# Substitutions in a nanobody directed at UPF0235 protein IPK28_11850

The target was the UPF0235 protein IPK28_11850 from Devosiaceae.

Target sequence: MNLRVTPNAGVDRIDGVERRDDGTEVLRVRVRAVPDRGRANAAVAELLAALLGVPRTAIALTSGETSRLKTVRVQGDSEAIRKRLAPLDPGAGG

Starting nanobody, numbered sequentially rather than by an antibody scheme: QVQLQESGGGLVAAGGSLRLSCAASGNIFSIYRTGWYRQAPGKERELVASIFSDGSTFYADSVKGRFTISRDNAKNTVYLAMASLKPEDTAVYYCAALVLEYPPRGRRPPPATLYWGQGTQVTVSS

Folding the sequences together gives this model.
């Protein structure tokens, strides 16, 4: 799962799915946490865990620890995870 | 613009029961998911139970069979019924809700904002 993260925002919010110029899809997220890598990354994990209904420990950052563009792995039922993400994907079966 | 208010915490003897409430107010179109979390002193906050808008639920292994999450949509309130309480259940309990504050615009899904309550203390005496 690819993310675009805005730290030090006024909210903890999931804004939706965006398609990048290279054809990859990213989930846009904002977190209140400051851009201290440990705090912002923890807040992102908490937000995604809330969205997907999984424990925070099921979210592992796999790349982009110091980047606004991050990749995470989510442990859990793949069908349940896709179901939780579907409402955020523009154009998904309109 | 959304506030969550927990209530129902307190001191209870081991084996006893409590029911926590999480009431949501403010600009709410719908609540996508509400979760109960707990944090004991010196420990990380952990997810205890959650309920999604479609009624599906999750429970941590440590509370399965003892805790029940439920929802009253008319009141925008989520409950955590806690039975067979143990001293290790002692913690500050927080609710958190992922809220859609606005309806969809055309095919664009609305943003989902995470709100937290301030917490309520549950203490289970041995």

All structures and outcomes were obtained by computation, and none was measured experimentally.

1. The first candidate, D54Y+L114K, was a far poorer predicted binder than the starting design, which served as the initial baseline. In that design, Asp54 of CDR2 formed salt bridges with target Lys83 and Arg84, while Leu114 of CDR3 lay against target Leu47. The candidate could not be placed reliably on the target. Removing a complementary charge and putting lysine at a hydrophobic contact were both plausible causes.

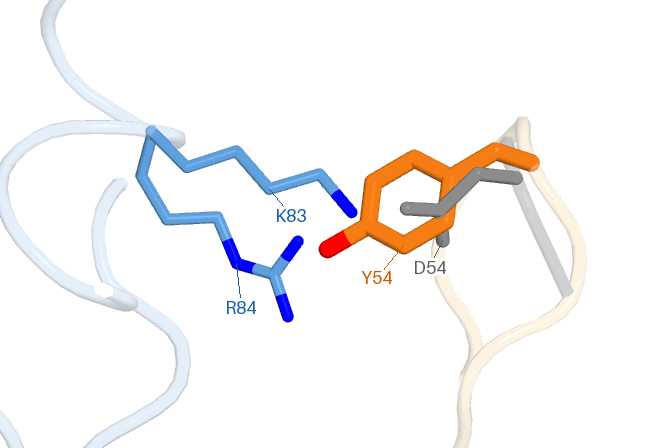
D54Y overlaid on the baseline pose near target Lys83 and Arg84, with the old side chain gray, the new one orange and target residues blue. These views use one predicted model apiece and draw its polar contacts as dashes; the description keeps to bonds found in a majority of the models.

2. A112D+L114F underperformed the baseline in silico by a wide margin. Binder Ala112 and Leu114 had formed main-chain hydrogen bonds with target Ile14 and Asp12, pairing CDR3 with a target strand. No dependable complex emerged for the candidate. Such pairing draws side chains close to the target, perhaps leaving little room for a carboxylate or an aromatic ring.

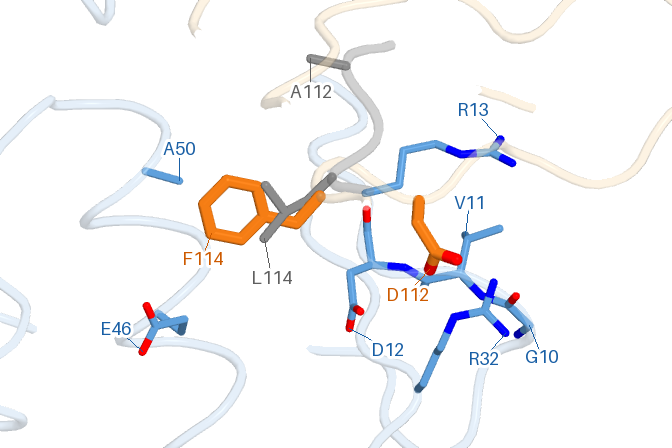
A112D+L114F overlaid on the baseline pose, with target Asp12, Arg13, Glu46 and Ala50.

3. With L98R+P109N, the nanobody was predicted to bind much more weakly. Its Leu98 had rested on target Leu51, and its Pro109 on target Pro87, Leu88 and Pro90. Both nonpolar contacts received polar side chains, which may explain why the binding geometry became uncertain.

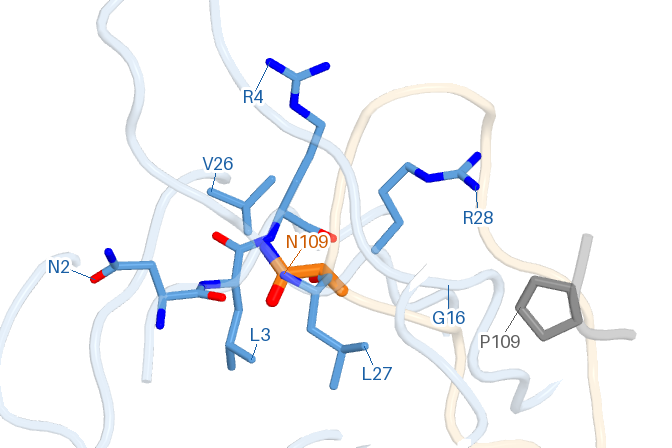
P109N superimposed on the baseline pose, with target Gly16, Val26, Leu27 and Arg28.

4. L98Q alone gave a poorer predicted binder. Whereas leucine had packed against target Leu51, glutamine only grazed it and the nearby Ile14 and Leu47. Although some contacts formed elsewhere, binder Asp54, Leu114 and Trp116 lost interactions with target Arg84, Leu47 and Glu46, respectively. A polar amide appeared ill suited to this hydrophobic patch.

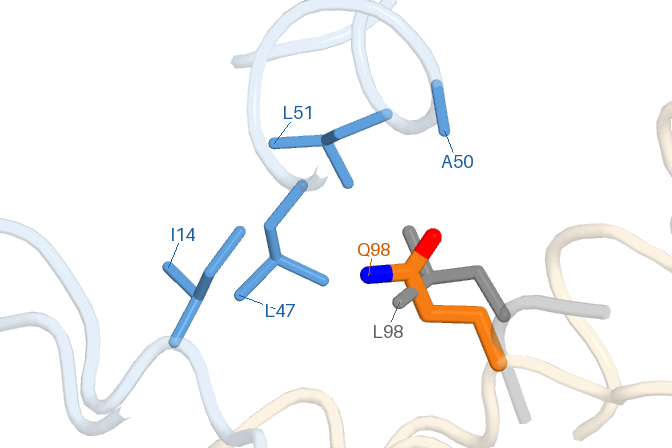
L98Q among target Ile14, Leu47, Ala50 and Leu51.

5. The CDR1 substitution Y32W underperformed in silico. Binder Tyr32 had contacted target Leu51 and hydrogen-bonded to the backbone of target Arg84. Tryptophan kept the first contact and reached target Pro87, but the hydrogen bond disappeared, as did the salt bridge from binder Asp54 to Arg84. The larger ring apparently could not compensate for these polar interactions.

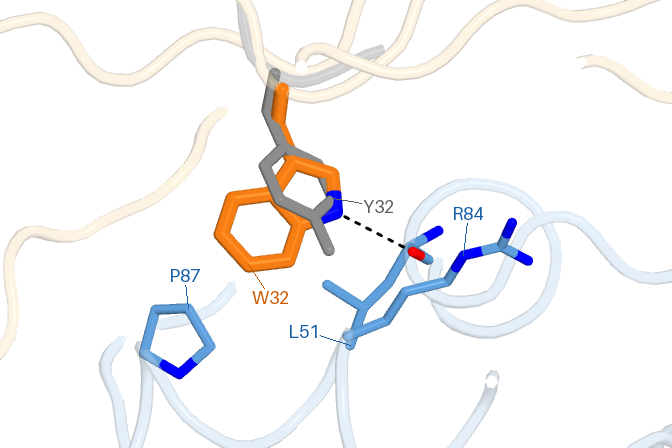
Y32W beside target Leu51, Arg84 and Pro87.

6. R33L+P104G was predicted to bind far more weakly than the baseline. Arg33 of CDR1 had lain against target Ala50 and hydrogen-bonded to its backbone, whereas binder Pro104 had no persistent target contact. The candidate had no well-defined binding mode. A leucine side chain cannot supply that hydrogen bond, although added loop flexibility from glycine might also have contributed.

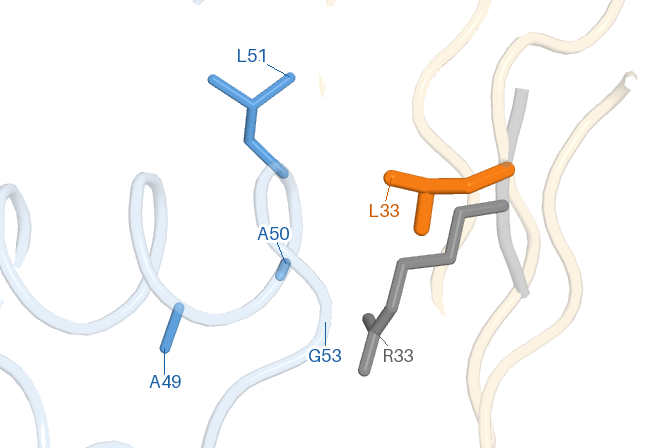
R33L with target Ala49, Ala50, Leu51 and Gly53.

7. The candidate carrying R107T+T113S was a poorer predicted binder. Binder Thr107 lost the marginal contact that arginine had made with target Pro90, while Ser113 preserved threonine's hydrogen bond to target Arg13. These small differences did not clearly explain the result.

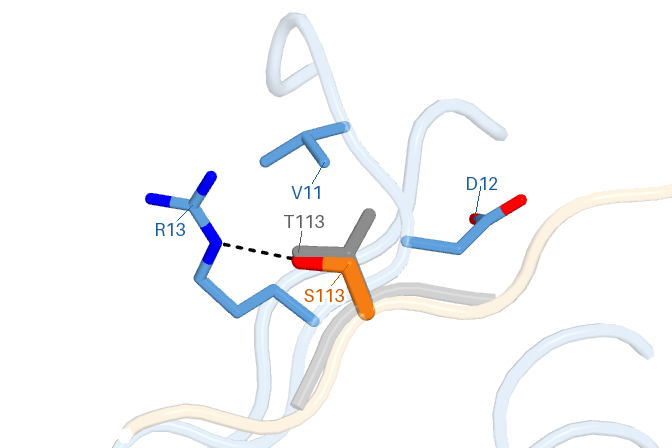
T113S next to target Val11, Asp12 and Arg13.

8. S56V+F58Y, both in CDR2, outperformed the starting design in silico and became the baseline. Binder Ser56 had hydrogen-bonded to target Arg84, which valine only brushed, and neither aromatic residue at position 58 touched the target consistently. The contacts did not account for the gain, but they suggested that the serine's hydrogen bond was dispensable.

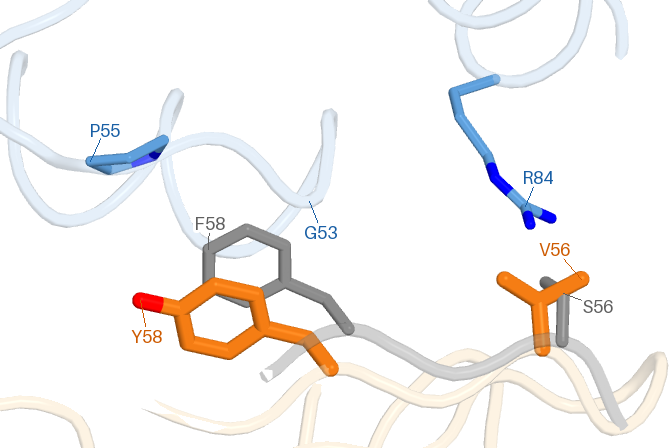
S56V+F58Y with target Gly53, Pro55 and Arg84.

9. Against this baseline, L98V+L114I was a much poorer predicted binder. The two binder leucines had contacted target Leu51 and Leu47, respectively, and the candidate could not be positioned with confidence. Both replacements were hydrophobic but branched at the β-carbon, suggesting that side-chain shape mattered at one or both sites.

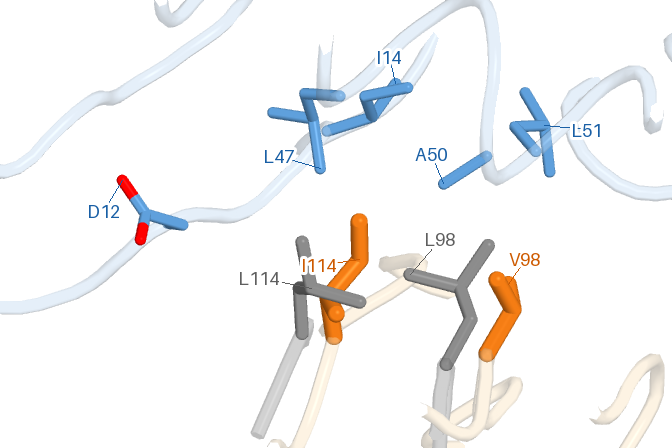
L98V+L114I with target Asp12, Ile14, Leu47, Ala50 and Leu51.

10. F52N+A112S underperformed severely in silico. Binder Phe52 had covered target Gly53 and Arg84, and Ala112 had paired with the backbone of target Ile14. No reliable arrangement was found for the candidate. Because serine can in principle retain a main-chain bond, loss of the aromatic surface was a plausible explanation, though the two substitutions were not separated.

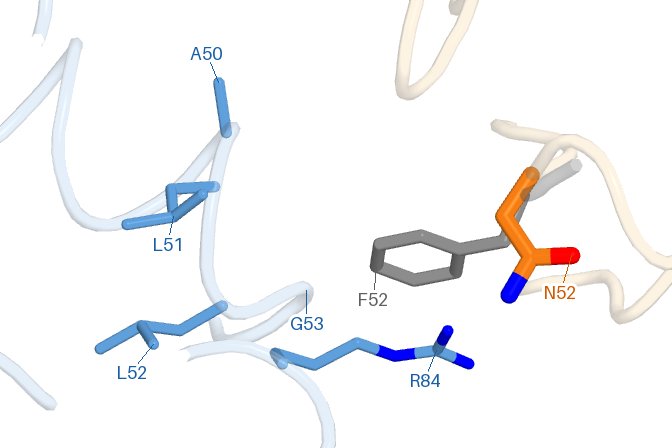
F52N overlaid on the baseline pose near target Leu51, Leu52, Gly53 and Arg84.

11. P111R was predicted to bind more tightly and was carried forward. Binder Pro111 had contacted only target Arg13, whereas arginine extended along both Arg13 and Asp15, and the adjacent binder Ala112 gained a contact with target Leu88. The added packing and the proximity of the acidic Asp15 presumably outweighed repulsion between the two arginines.

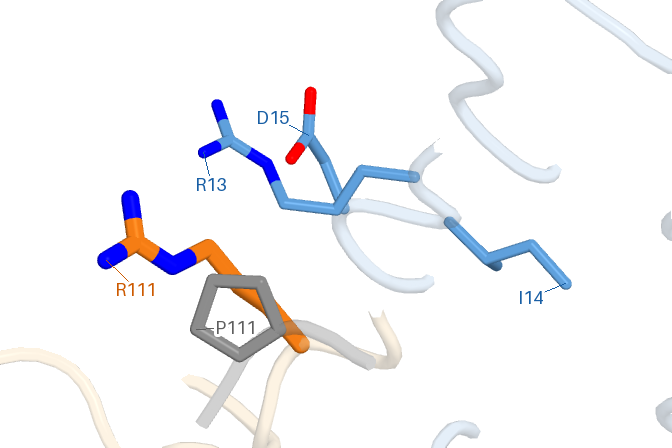
P111R alongside target Arg13, Ile14 and Asp15.

12. L98I+L114P produced a far poorer predicted binder. Binder Ile98 made only glancing contact with target Ala50 and Leu51. Pro114 still touched target Leu47 but lost the main-chain hydrogen bond to target Asp12, consistent with proline's lack of an amide hydrogen. Binder Ala112 also lost its contact with target Leu88. Weakened strand pairing was the likely cost, and new interactions, including a salt bridge from binder Arg45 to target Glu46, did not rescue the candidate.

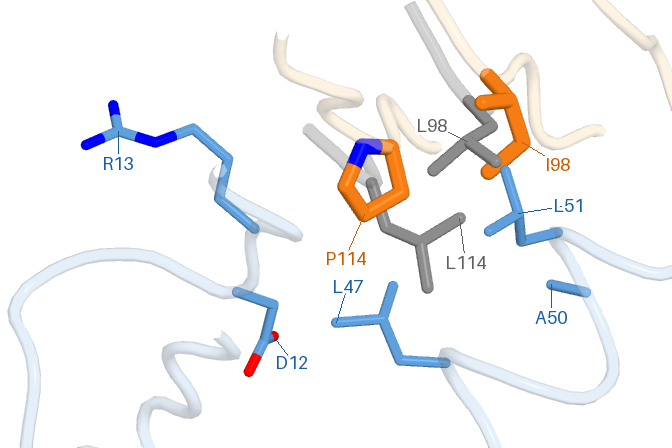
L98I+L114P with target Asp12, Arg13, Leu47, Ala50 and Leu51.

13. For P109N+T113H, predicted binding was much weaker. Binder Asn109 exchanged proline's packing against target Leu88 and Pro90 for a hydrogen bond to the backbone of target Val17. His113 kept threonine's contact with target Arg13 and added target Val11. Lost nonpolar packing or histidine's bulk beside the paired strand may have outweighed the contacts gained here and elsewhere.

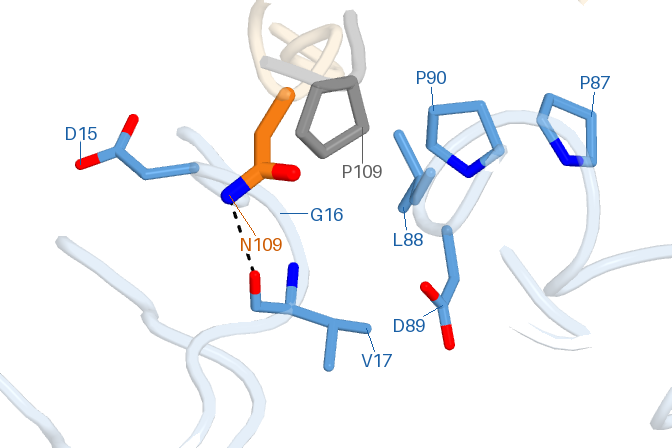
P109N amid target Val17, Pro87, Leu88 and Pro90.

14. L98V+P109E performed about as well as the baseline in silico and was not retained. Binder Val98 contacted target Ala50 in addition to Leu51, while Glu109 kept target Pro90 but lost Leu88. Opposing effects may have cancelled. The tolerance of valine here pointed to L114I, or its combination with L98V, as the difficulty in candidate 9.

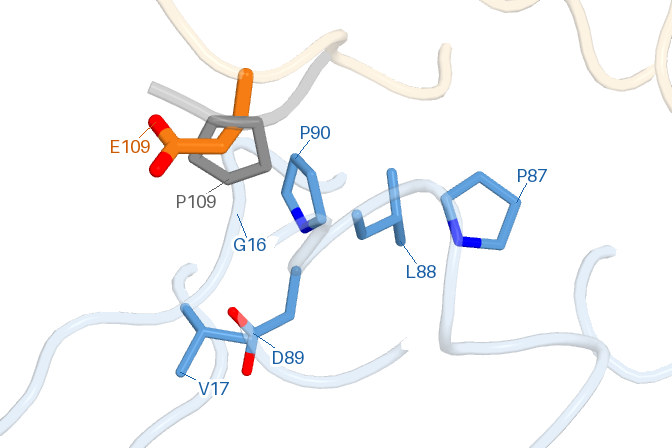
P109E near target Val17, Pro87, Leu88 and Pro90.

15. R33K+A112H greatly underperformed the baseline in silico. Binder Arg33 had hydrogen-bonded to the backbone of target Ala50, and Ala112 had fitted against target Leu88 while pairing with Ile14. The candidate's placement was too uncertain to assign contacts. Lysine may have lacked arginine's reach and bonding geometry, or histidine may have been too large for the alanine site.

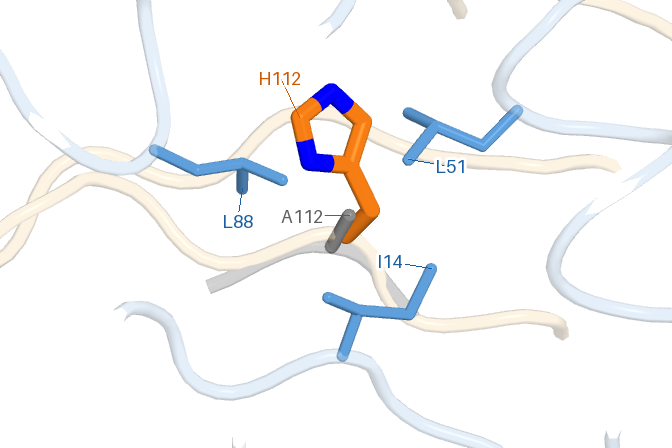
A112H with target Ile14, Leu51 and Leu88.

16. The P109F+L114P candidate was predicted to bind more weakly. Binder Phe109 left target Pro90 and entered a hydrophobic cluster that included target Val17, Leu27, Leu51, Leu85 and Leu88. Pro114 again lacked the hydrogen bond to target Asp12, and binder Arg111 lost contact with target Asp15. The penalty was smaller than in candidate 12, so phenylalanine may have offered partial compensation, but it was never tested alone.

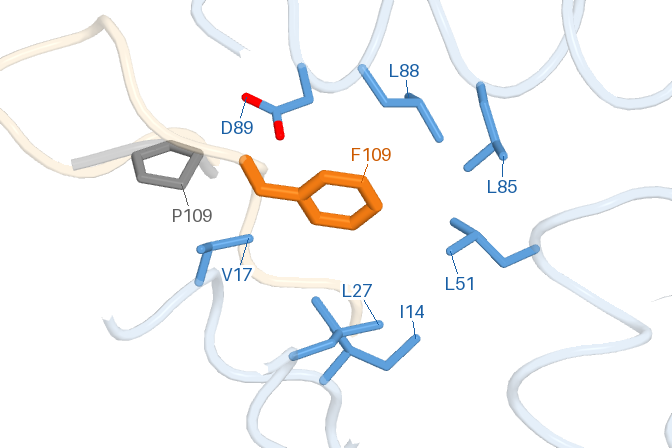
P109F among target Ile14, Val17, Leu27, Leu51, Leu85 and Leu88.

17. R33L+L114E was a much poorer predicted binder, and no trustworthy model of its complex was obtained. Leucine removed the group through which binder Arg33 had bonded to target Ala50. Glutamate put a charge where binder Leu114 had met target Leu47, near the target's acidic Asp12 and Glu46. Either change could have been responsible.

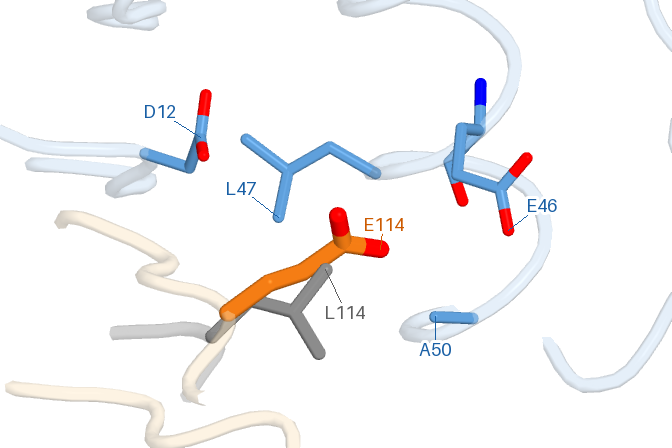
L114E superimposed on the baseline pose, with target Asp12, Glu46, Leu47 and Ala50.

18. L98I+R111K outperformed the baseline in silico and replaced it. Binder Ile98 packed against target Ala50 as well as Leu51, while Lys111 preserved arginine's contacts with target Arg13 and Asp15. Binder Arg33 and Leu100 gained contacts with target Gly53 and Pro87, respectively. Broader packing may have explained the gain, although neither substitution could be credited alone. The result also further implicated L114P in candidate 12.

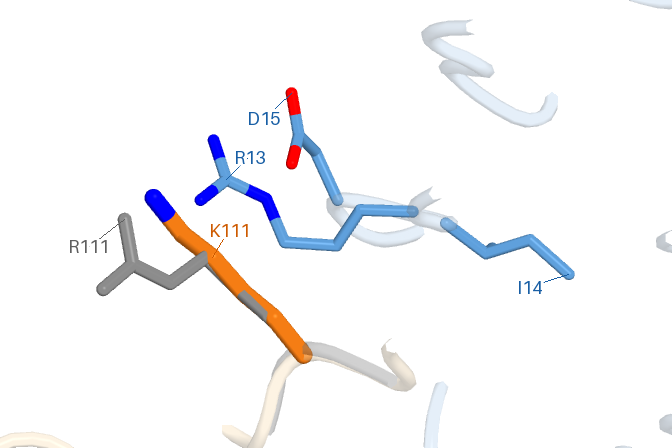
R111K beside target Arg13, Ile14 and Asp15.

19. With V56W, the nanobody was predicted to bind more weakly. Binder Val56 had only skimmed target Arg84, and the much larger tryptophan made similarly slight contact with Arg84 and Gly53. Binder Tyr58 gained a contact with target Pro55, but Leu100 lost its contact with target Pro87. The extra bulk seemed to shift the interface while adding little packing of its own.

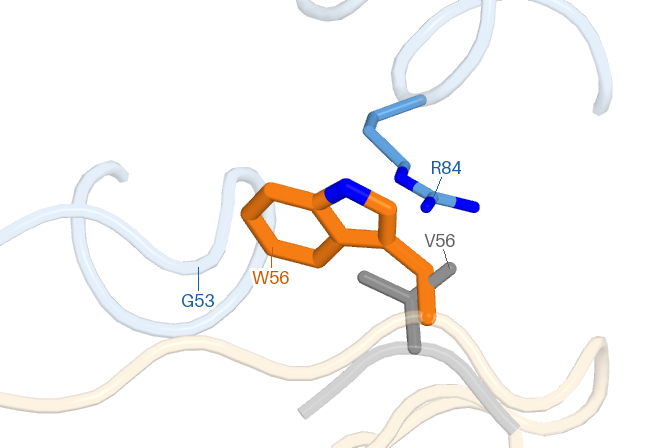
V56W near target Gly53 and Arg84.

The best design overall was candidate 18, which carried S56V+F58Y+L98I+P111K relative to the starting nanobody and was a far better predicted binder, with a confidently modelled interface.

Final sequence: QVQLQESGGGLVAAGGSLRLSCAASGNIFSIYRTGWYRQAPGKERELVASIFSDGVTYYADSVKGRFTISRDNAKNTVYLAMASLKPEDTAVYYCAAIVLEYPPRGRRPPKATLYWGQGTQVTVSS

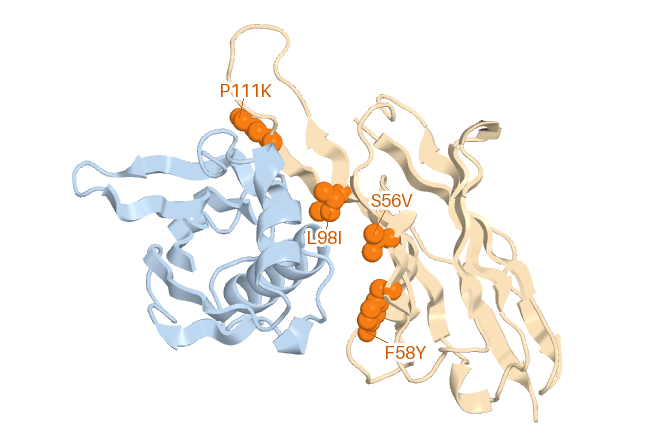
The final complex, with the target pale blue, the binder pale orange and the side chains that differ from the start shown as orange spheres.

Taken together, the predictions favored a binder that paired CDR3 with the target strand at Asp12 and Ile14 while covering the neighboring hydrophobic helical surface. On the binder, this meant a small alanine at 112, leucine with its backbone hydrogen bond at 114, and an aliphatic residue at 98 against target Ala50 and Leu51. A long basic side chain suited binder position 111, where it reached target Asp15 despite the nearby Arg13. Proline at binder position 109 covered target Leu88 and Pro90, although it did not appear indispensable.

Around this core, the favored designs kept binder Tyr32 and Arg33 for hydrogen bonds to the target backbone, an aromatic Phe52 over target Gly53 and Arg84, and an acidic Asp54 facing target Lys83 and Arg84. Framework Arg45 and Trp116 met target Glu46 in the final model. Since many positions were varied only in pairs, their individual requirements remained inferences. The predictions argued against proline or charge at binder position 114, polar residues at 98, larger side chains at 112 and tryptophan at 32 or 56, and they repeatedly favored preserving hydrogen bonds to the target backbone over gaining contacts elsewhere.